A nanobody against an AsnC-like helix-turn-helix protein

The binder covered an acidic, partly aromatic helix face and the adjoining loop on an AsnC-like helix-turn-helix protein from Defluviimonas. All structures were models, and every effect on binding was predicted from them rather than measured.

Target sequence: MRCVFVQFRCHPGQTYGVADAIYDREVVSELYSTSGEYDLMAKVYVPEDADVGHWLNEKLFDIPGISRTLTTMTFRAF

Starting nanobody: QVQLQESGGGLVQPGGSLTLSCAASGYDSGRKGMGWFRQAPGKENEGVAAISFFGLIITYADSVKGRFTISRDNAKDTVYLRMNSLKPEDTAIYYCASGFRASLLDSTPSYWGQGTQVTVSS

Structure prediction before any mutation:
């Protein structure tokens, strides 16, 4: 499993609904509300041999109420 | 990791009501979909009702819709199933379950309770 971080910007008033749906997908290990340009930050484990972009689209990005995402790829844990 | 304890089962007459409770404990227990599955004698296990962590996604089996109500109290890590207008065919062992998609009653839960018997009989 590869660790990636995903930030979500949500439409006004929809952050809890988006967070609820993210948890319901059973693919996120940690989820936080955040300040700044994004509303949520998720820690997600992706299969090593998966196309990360395609995998995230199928598992998370079809959730209604998301306006933007930012995926941060990781290469090495120290 | 997650422990689930059911209560509230029993014997009730047709048309009666019961409320089942399920208390969750253990590490990382409260941020999962929770719900109820049942197994009647000689039948496969079936999903009854499910609720998401924030309670915004709720799913019922067609056979109980309009009669059963699921709710949760996250301050107590407890899920409730209020069962009204009970029928003999509702007779089953009711299992609390956790770690599954609340939007899909046919998913496989990660954690199970020990079950509580509900019997609907005259």
């Amino acid at each position: 499993m590869r660790c990636v971080f995903v930030q979500f910007r949500c439409h006004p008033g929809q952050t809890y609904g988006v967070a609820d749906a993210i948890y319901d997908r059973e693919v996120v290990s940690e989820l936080y509300s955040t300040s700044g340009e994004y509303d949520l930050m998720a820690k997600v484990y992706v299969p090593e041999d998966a196309d990360v972009g395609h995998w995230l689209n199928e598992k998370l990005f079809d959730i209604p109420g998301i306006s933007r995402t930012l995926t941060t790829m990781t290469f090495r844990a120290f | 990791q997650v422990q689930l304890q059911e209560s509230g089962g029993g014997l009730v007459q047709p048309g009666g009501s019961l409320t089942l409770s399920c208390a969750a404990s253990g590490y990382d227990s409260g941020r999962k979909g929770m719900g109820w599955f049942r197994q009647a004698p000689g039948k496969e296990n079936e999903g009854v009702a499910a609720i998401s962590f924030f309670g915004l996604i709720i799913t019922y089996a067609d056979s109980v819709k309009g009669r059963f109500t699921i709710s949760r109290d996250n301050a107590k890590d407890t899920v409730y199933l209020r069962m009204n207008s009970l029928k003999p065919e509702d007779t089953a062992i009711y299992y609390c379950a956790s770690g599954f998609r609340a939007s899909l009653l046919d998913s496989t839960p990660s954690y199970w309770g020990q079950g509580t018997q509900v019997t609907v009989s005259s």

Numbering ran sequentially along each chain, without an antibody scheme. Initially, the binder's CDR2 loop surrounded target Asp20, CDR3 hydrogen-bonded to target Asp24, and CDR1 rested on target Tyr23. Each trial mutated the binder and was compared with the parent sequence, the best design up to that point.

In the variant with lysine in place of Arg31, predicted recognition of the target was about equal to that of the parent sequence, which was retained. Both long, basic side chains lay against target Tyr23.

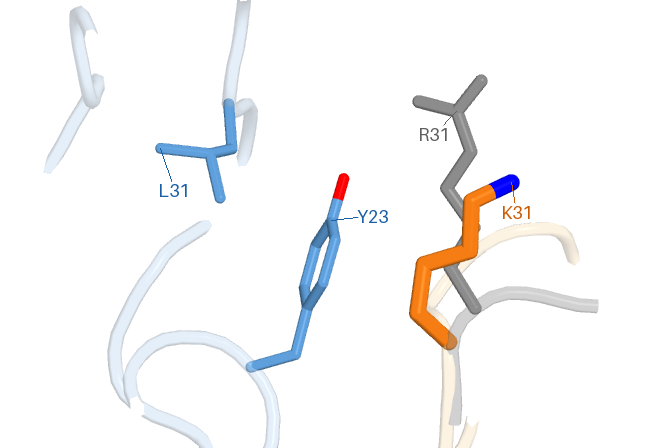
Lysine in place of Arg31 near target Tyr23 and Leu31, with the old side chain gray, the new one orange and target residues blue. Dashes in these pictures mark polar contacts in a single prediction; the text counts only contacts that most of the models share.

The binder was altered by aspartate in place of Phe54. Its predicted grip loosened, and the mutation was dropped. The ring had covered target Tyr16, Ala19, Asp20 and Tyr23, whereas the variant could not be placed reliably. Aspartate probably sacrificed that packing while repelling Asp20.

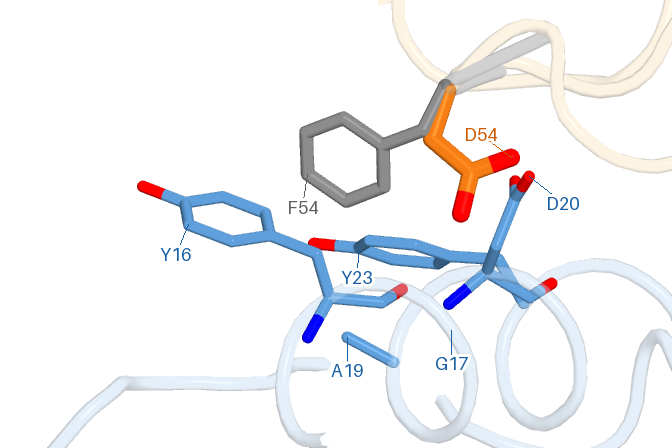
Aspartate in place of Phe54, overlaid on the earlier pose, with target Tyr16, Ala19, Asp20 and Tyr23.

Relative to the parent sequence, aspartate in place of Phe100 weakened the predicted interaction and was discarded. Phenylalanine had only grazed target Asp24 and Glu26, but a negative charge beside them may explain why no dependable binding mode emerged.

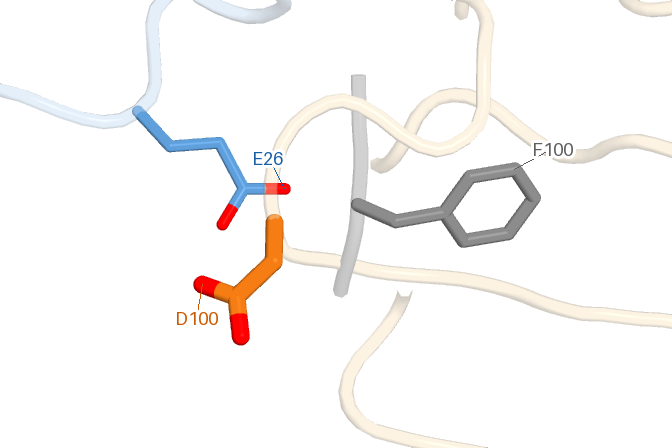
Aspartate in place of Phe100 near target Glu26.

With phenylalanine in place of Ser52, alanine in place of Gly55, asparagine in place of Phe100 and leucine in place of Ser103, predicted recognition was poorer, and the set was rejected. The variant's position was uncertain. The serine hydroxyls had bonded to target Asp20 and Asp24, which hydrophobic side chains cannot do, although no single mutation could be blamed.

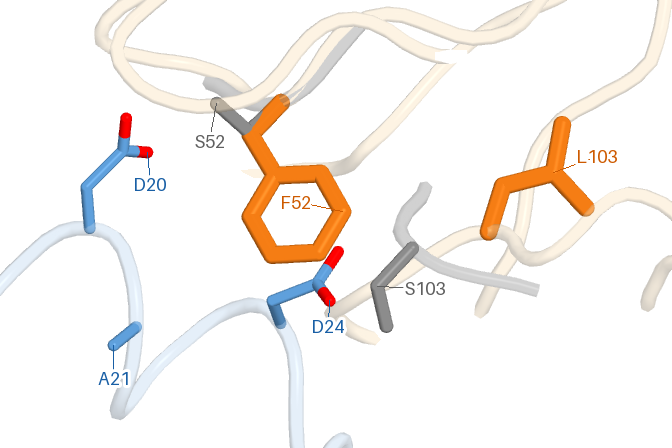
Phenylalanine and leucine in place of Ser52 and Ser103, overlaid on the earlier pose, with target Asp20, Ala21 and Asp24.

The binder received lysine in place of Gly30, alanine in place of Arg101 and arginine in place of Leu104. Its predicted grip tightened, and all were carried forward. Alanine still touched target Asp24 and Glu26 but removed a positive charge from beside target Arg25. The new basic residues made no steady contact, though they may have complemented the acidic surface.

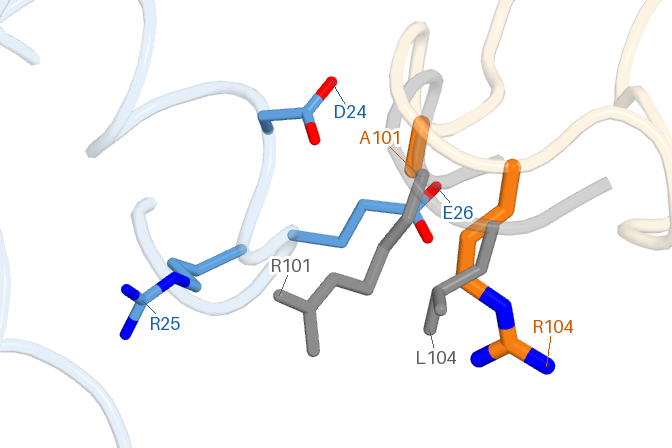
Alanine and arginine in place of Arg101 and Leu104, with target Asp24, Arg25 and Glu26.

Relative to the new parent sequence, threonine in place of Leu56 strengthened the predicted interaction and was kept. Leucine had leaned on target Tyr16. Threonine instead met target Gly17 and Asp20, preserving the backbone hydrogen bond to Asp20 and adding one from its hydroxyl, a plausible source of the gain.

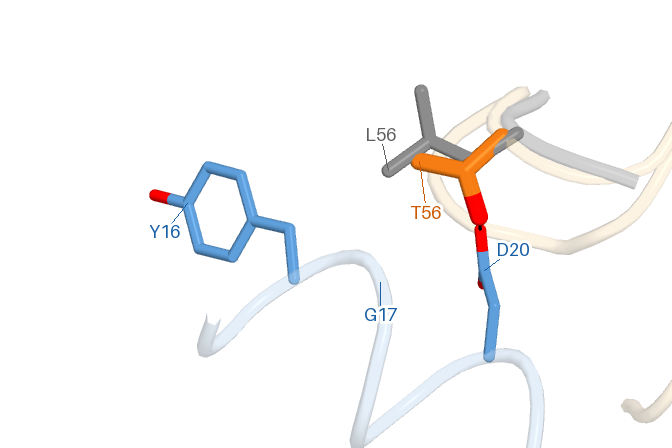
Threonine in place of Leu56 beside target Tyr16, Gly17 and Asp20.

In the variant with arginine in place of Ala101, predicted recognition was poorer, so alanine stayed. The restored arginine formed a salt bridge with target Asp24 and a hydrogen bond to its backbone. These contacts did not explain the loss, but the reversal suggested that alanine had contributed to the earlier gain.

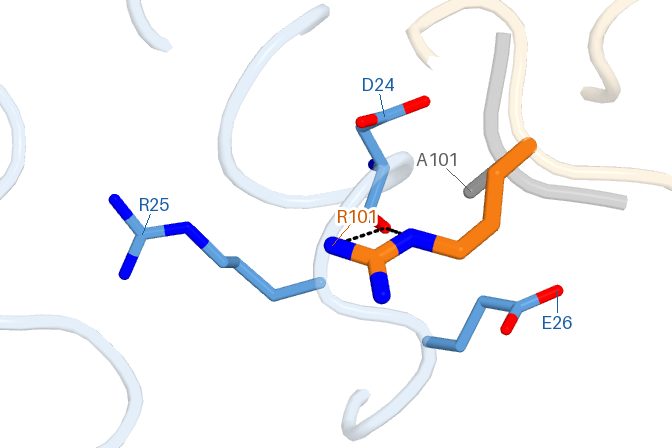
Arginine in place of Ala101 near target Asp24, Arg25 and Glu26.

The binder was altered by asparagine in place of Phe54. Its modelled grip loosened, and phenylalanine was retained. Asparagine gained hydrogen bonds to target Asp20 and the Tyr16 backbone but lost contact with Ala19, while binder Thr56 packed less against Asp20. Like the aspartate trial, this suggested that the site preferred a large nonpolar surface.

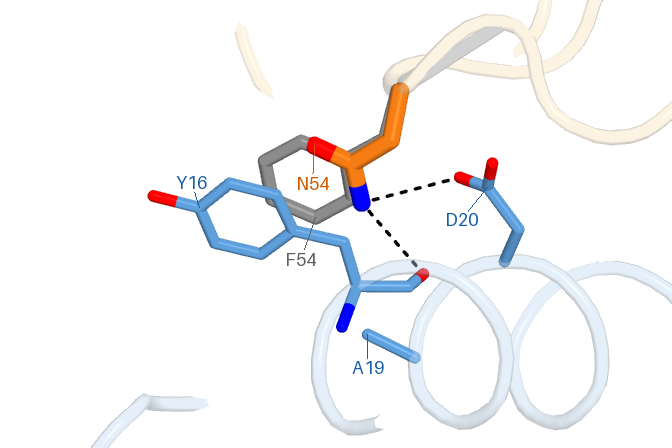
Asparagine in place of Phe54 beside target Tyr16, Ala19 and Asp20.

Relative to the parent sequence, isoleucine in place of Arg31, tyrosine in place of Lys32, threonine in place of Gly33 and phenylalanine in place of Thr56 together strengthened the predicted interaction and were adopted. Isoleucine settled against target Tyr23, which arginine had by then only brushed. Phenylalanine traded the hydroxyl bond to target Asp20 for contact with target Tyr16. Binder position 32 lost touch with target Glu26, and Thr33 made no steady contact. Individual contributions could not be separated.

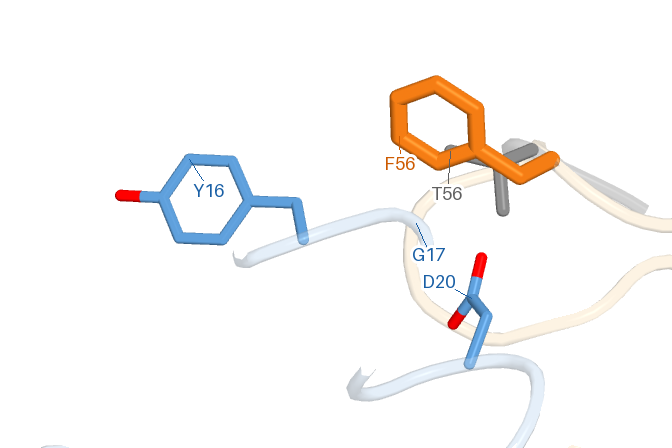
Phenylalanine in place of Thr56 beside target Tyr16, Gly17 and Asp20.

In the variant with arginine in place of Lys30, predicted recognition improved, giving a new parent sequence. Lysine had made no lasting contact, but arginine lay against Glu30 and Tyr32 on a target strand. Binder Ser29 also reached that tyrosine, and binder Ile31 left target Tyr23 to pack and form a backbone hydrogen bond with target Leu31. The flat, charged guanidinium group probably helped draw CDR1 onto the strand.

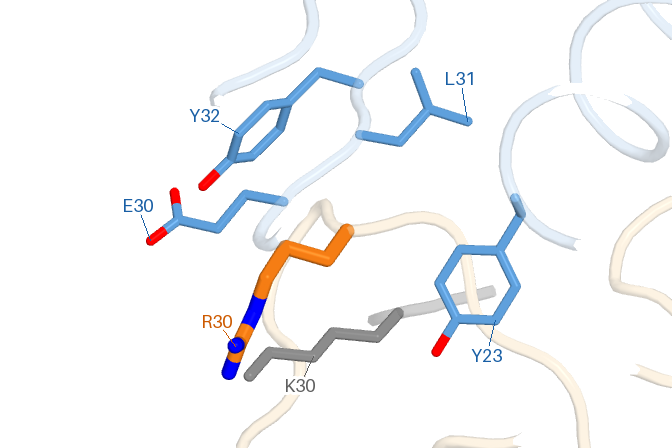
Arginine in place of Lys30, with target Tyr23, Glu30, Leu31 and Tyr32.

The binder was given glycine in place of Tyr32, arginine in place of Gly99 and glycine in place of Arg104. Its predicted grip loosened greatly, and none was kept. Positions 32 and 99 stayed marginal to the interface, but the salt bridge that Arg104 had by now formed with target Glu26 disappeared. So did several CDR1 contacts, including the backbone bond to target Leu31. Either loss could have mattered.

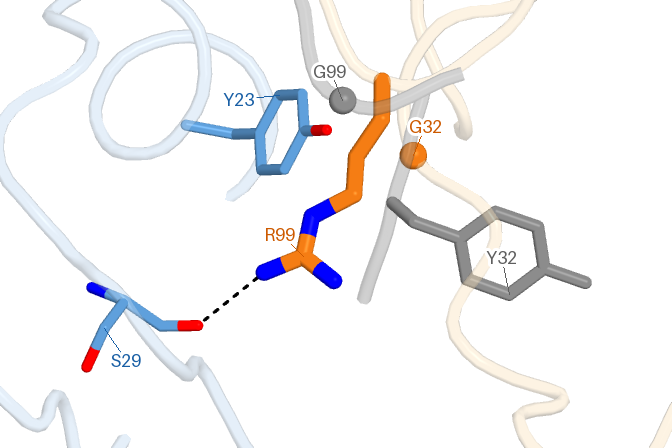
Arginine and glycine in place of Gly99 and Tyr32, with target Tyr23 and Ser29.

Relative to the parent sequence, valine in place of Arg30, serine in place of Phe56 and lysine in place of Ile57 made the predicted interaction much weaker and were rejected. No reliable complex was obtained. The original residues had touched both the strand and the helix, with Ile57 against target Asp20 and Asp24, so the damage may have been spread across both.

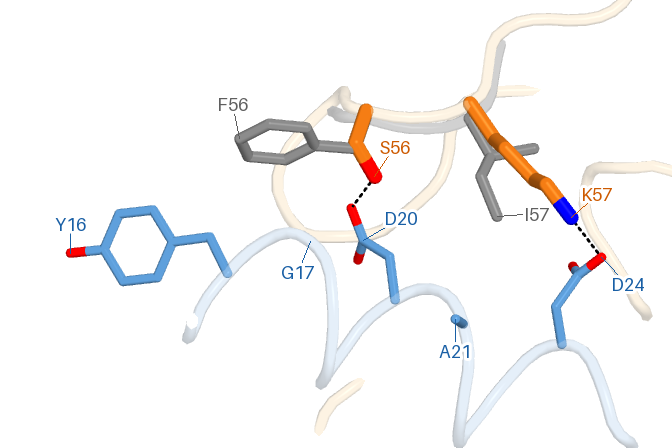
Serine and lysine in place of Phe56 and Ile57, with target Tyr16, Gly17, Asp20, Ala21 and Asp24.

In the variant with lysine in place of Ile31, predicted recognition was far poorer, and isoleucine stayed. Lysine lay against target Tyr23 instead of Leu31 and Tyr32, and binder Ser29 and Arg30 also left the strand. Lysine had been tolerated here at the outset, presumably because there were then no strand contacts to lose.

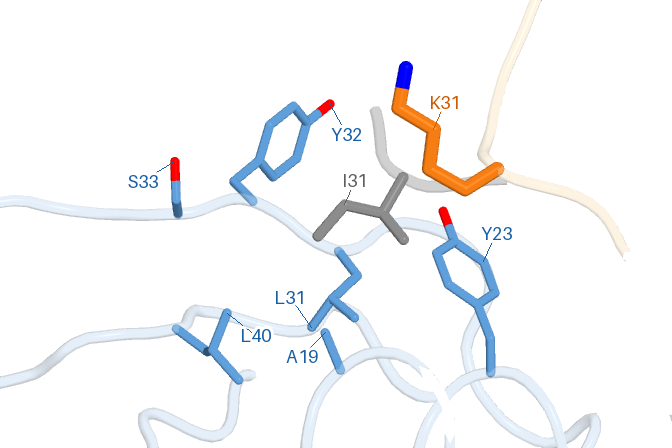
Lysine in place of Ile31, with target Tyr23, Leu31, Tyr32 and Ser33.

The binder was altered by valine in place of Thr33. Its predicted grip loosened, and the mutation was dropped. Threonine had come to rest on target Tyr23, whereas valine only skimmed target Asp24. Binder Tyr32 took over the Tyr23 contact, and Ser29 and Arg30 lost the strand. As the side chains are similar in shape, the hydroxyl may have helped position CDR1.

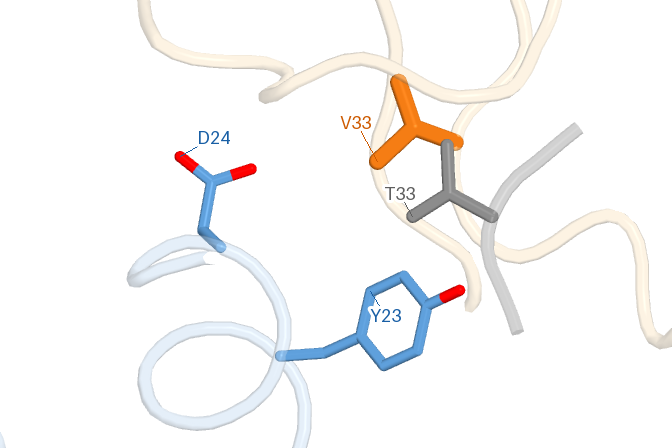
Valine in place of Thr33 near target Tyr23 and Asp24.

Relative to the parent sequence, aspartate in place of Phe56 greatly weakened the predicted interaction and was discarded. The ring had covered target Tyr16, Gly17 and Asp20, and the variant found no convincing placement. Repulsion from Asp20 was a likely cause, since uncharged threonine had suited this position.

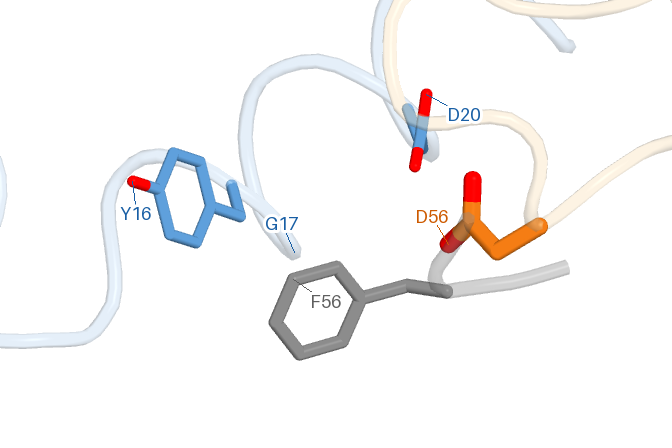
Aspartate in place of Phe56 beside target Tyr16, Gly17 and Asp20.

In the variant with threonine in place of Ser103, predicted recognition was far poorer, so serine remained. The hydrogen bonds to target Asp24 survived, yet binder Ser29 and Arg30 lost their strand contacts. The extra methyl group may have shifted the binder, although the local contacts offered no explanation.

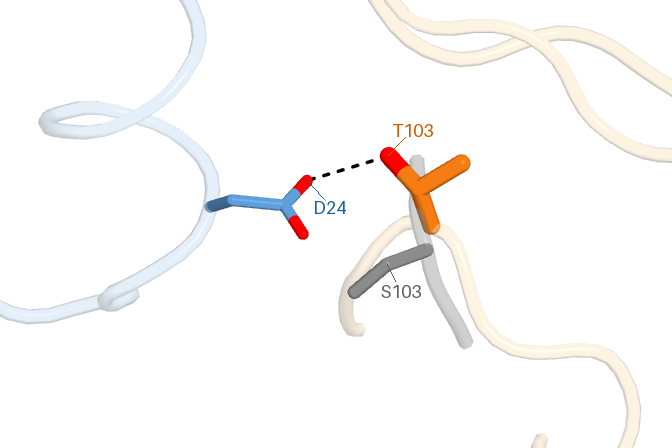
Threonine in place of Ser103 beside target Asp24.

The binder received proline in place of Ser29, leucine in place of Arg30 and proline in place of Ala101. Its predicted grip loosened sharply, and the set was rejected. Pro101 preserved the contacts with target Asp24 and Glu26, but positions 29 and 30 disengaged and Ile31 returned to target Tyr23. This pointed to the CDR1 mutations without isolating either.

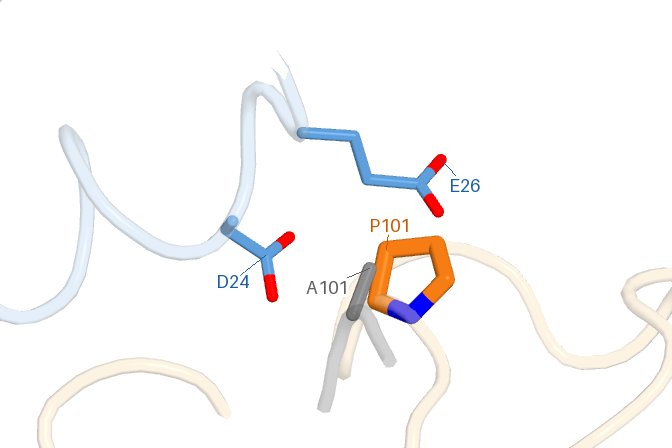
Proline in place of Ala101 beside target Asp24 and Glu26.

Relative to the parent sequence, threonine in place of Phe56 and leucine in place of Phe100 strengthened the predicted interaction, and both were kept. Threonine maintained contact with target Tyr16, Gly17 and Asp20 and restored the hydroxyl bond to Asp20, while position 100 stayed peripheral. Binder Ile31 additionally reached target Ser33, and binder Ser107 hydrogen-bonded to target Glu26. Either mutation could have contributed.

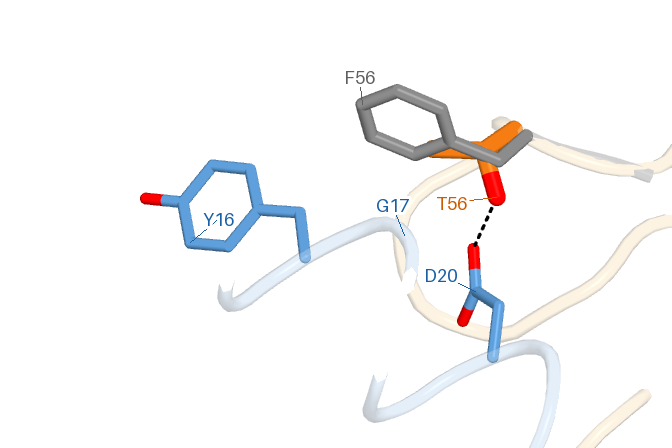
Threonine in place of Phe56, with target Tyr16, Gly17 and Asp20.

In the variant with alanine in place of Ile31, predicted recognition was far poorer, and isoleucine was retained. The model no longer placed the binder with confidence. A methyl group was probably too small to replace isoleucine's packing against target Leu31, Tyr32 and Ser33.

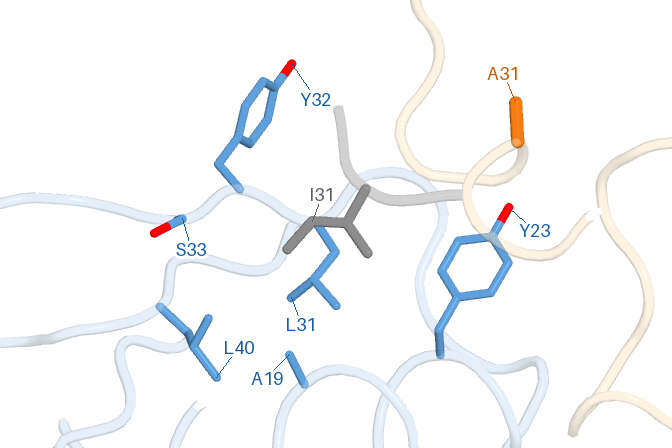
Alanine in place of Ile31, overlaid on the earlier pose, with target Leu31, Tyr32 and Ser33.

The best design was therefore the one that introduced Thr56 and Leu100 together. It had a confidently modelled interface and was predicted to bind far better than the starting nanobody.

Final sequence: QVQLQESGGGLVQPGGSLTLSCAASGYDSRIYTMGWFRQAPGKENEGVAAISFFGTIITYADSVKGRFTISRDNAKDTVYLRMNSLKPEDTAIYYCASGLAASRLDSTPSYWGQGTQVTVSS

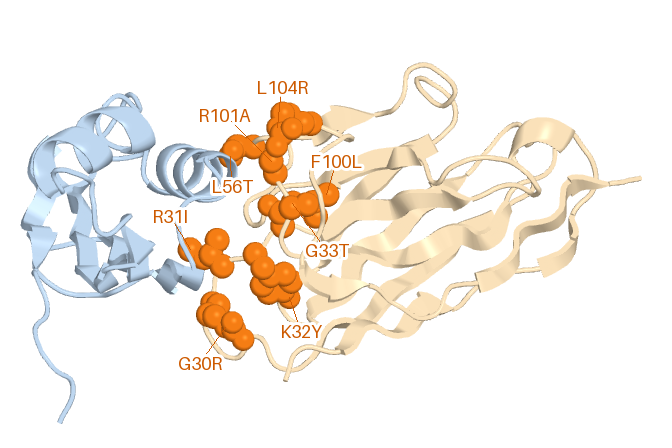
The final complex, with the target pale blue, the binder pale orange and side chains that differ from the start as orange spheres.

Overall, the predictions favored a binder that spanned the target's helix and strand. Around target Asp20, they favored CDR2 backbone hydrogen bonds, hydroxyls at binder positions 52 and 56, and an aromatic ring at 54 covering target Tyr16 and Ala19. Around target Asp24 and Glu26, they favored a small residue at binder position 101 and serine at 103, with Arg104 supplying a salt bridge. The strand was best engaged by binder Arg30 and the bulky, hydrophobic Ile31, supported by Thr33 against target Tyr23. The predictions disfavored aspartate at binder positions 54, 56 and 100, asparagine at 54, arginine at 101, and lysine or alanine in place of Ile31. Even conservative mutations at 33 and 103 fared poorly, and both cost CDR1 part of its modelled hold on the strand.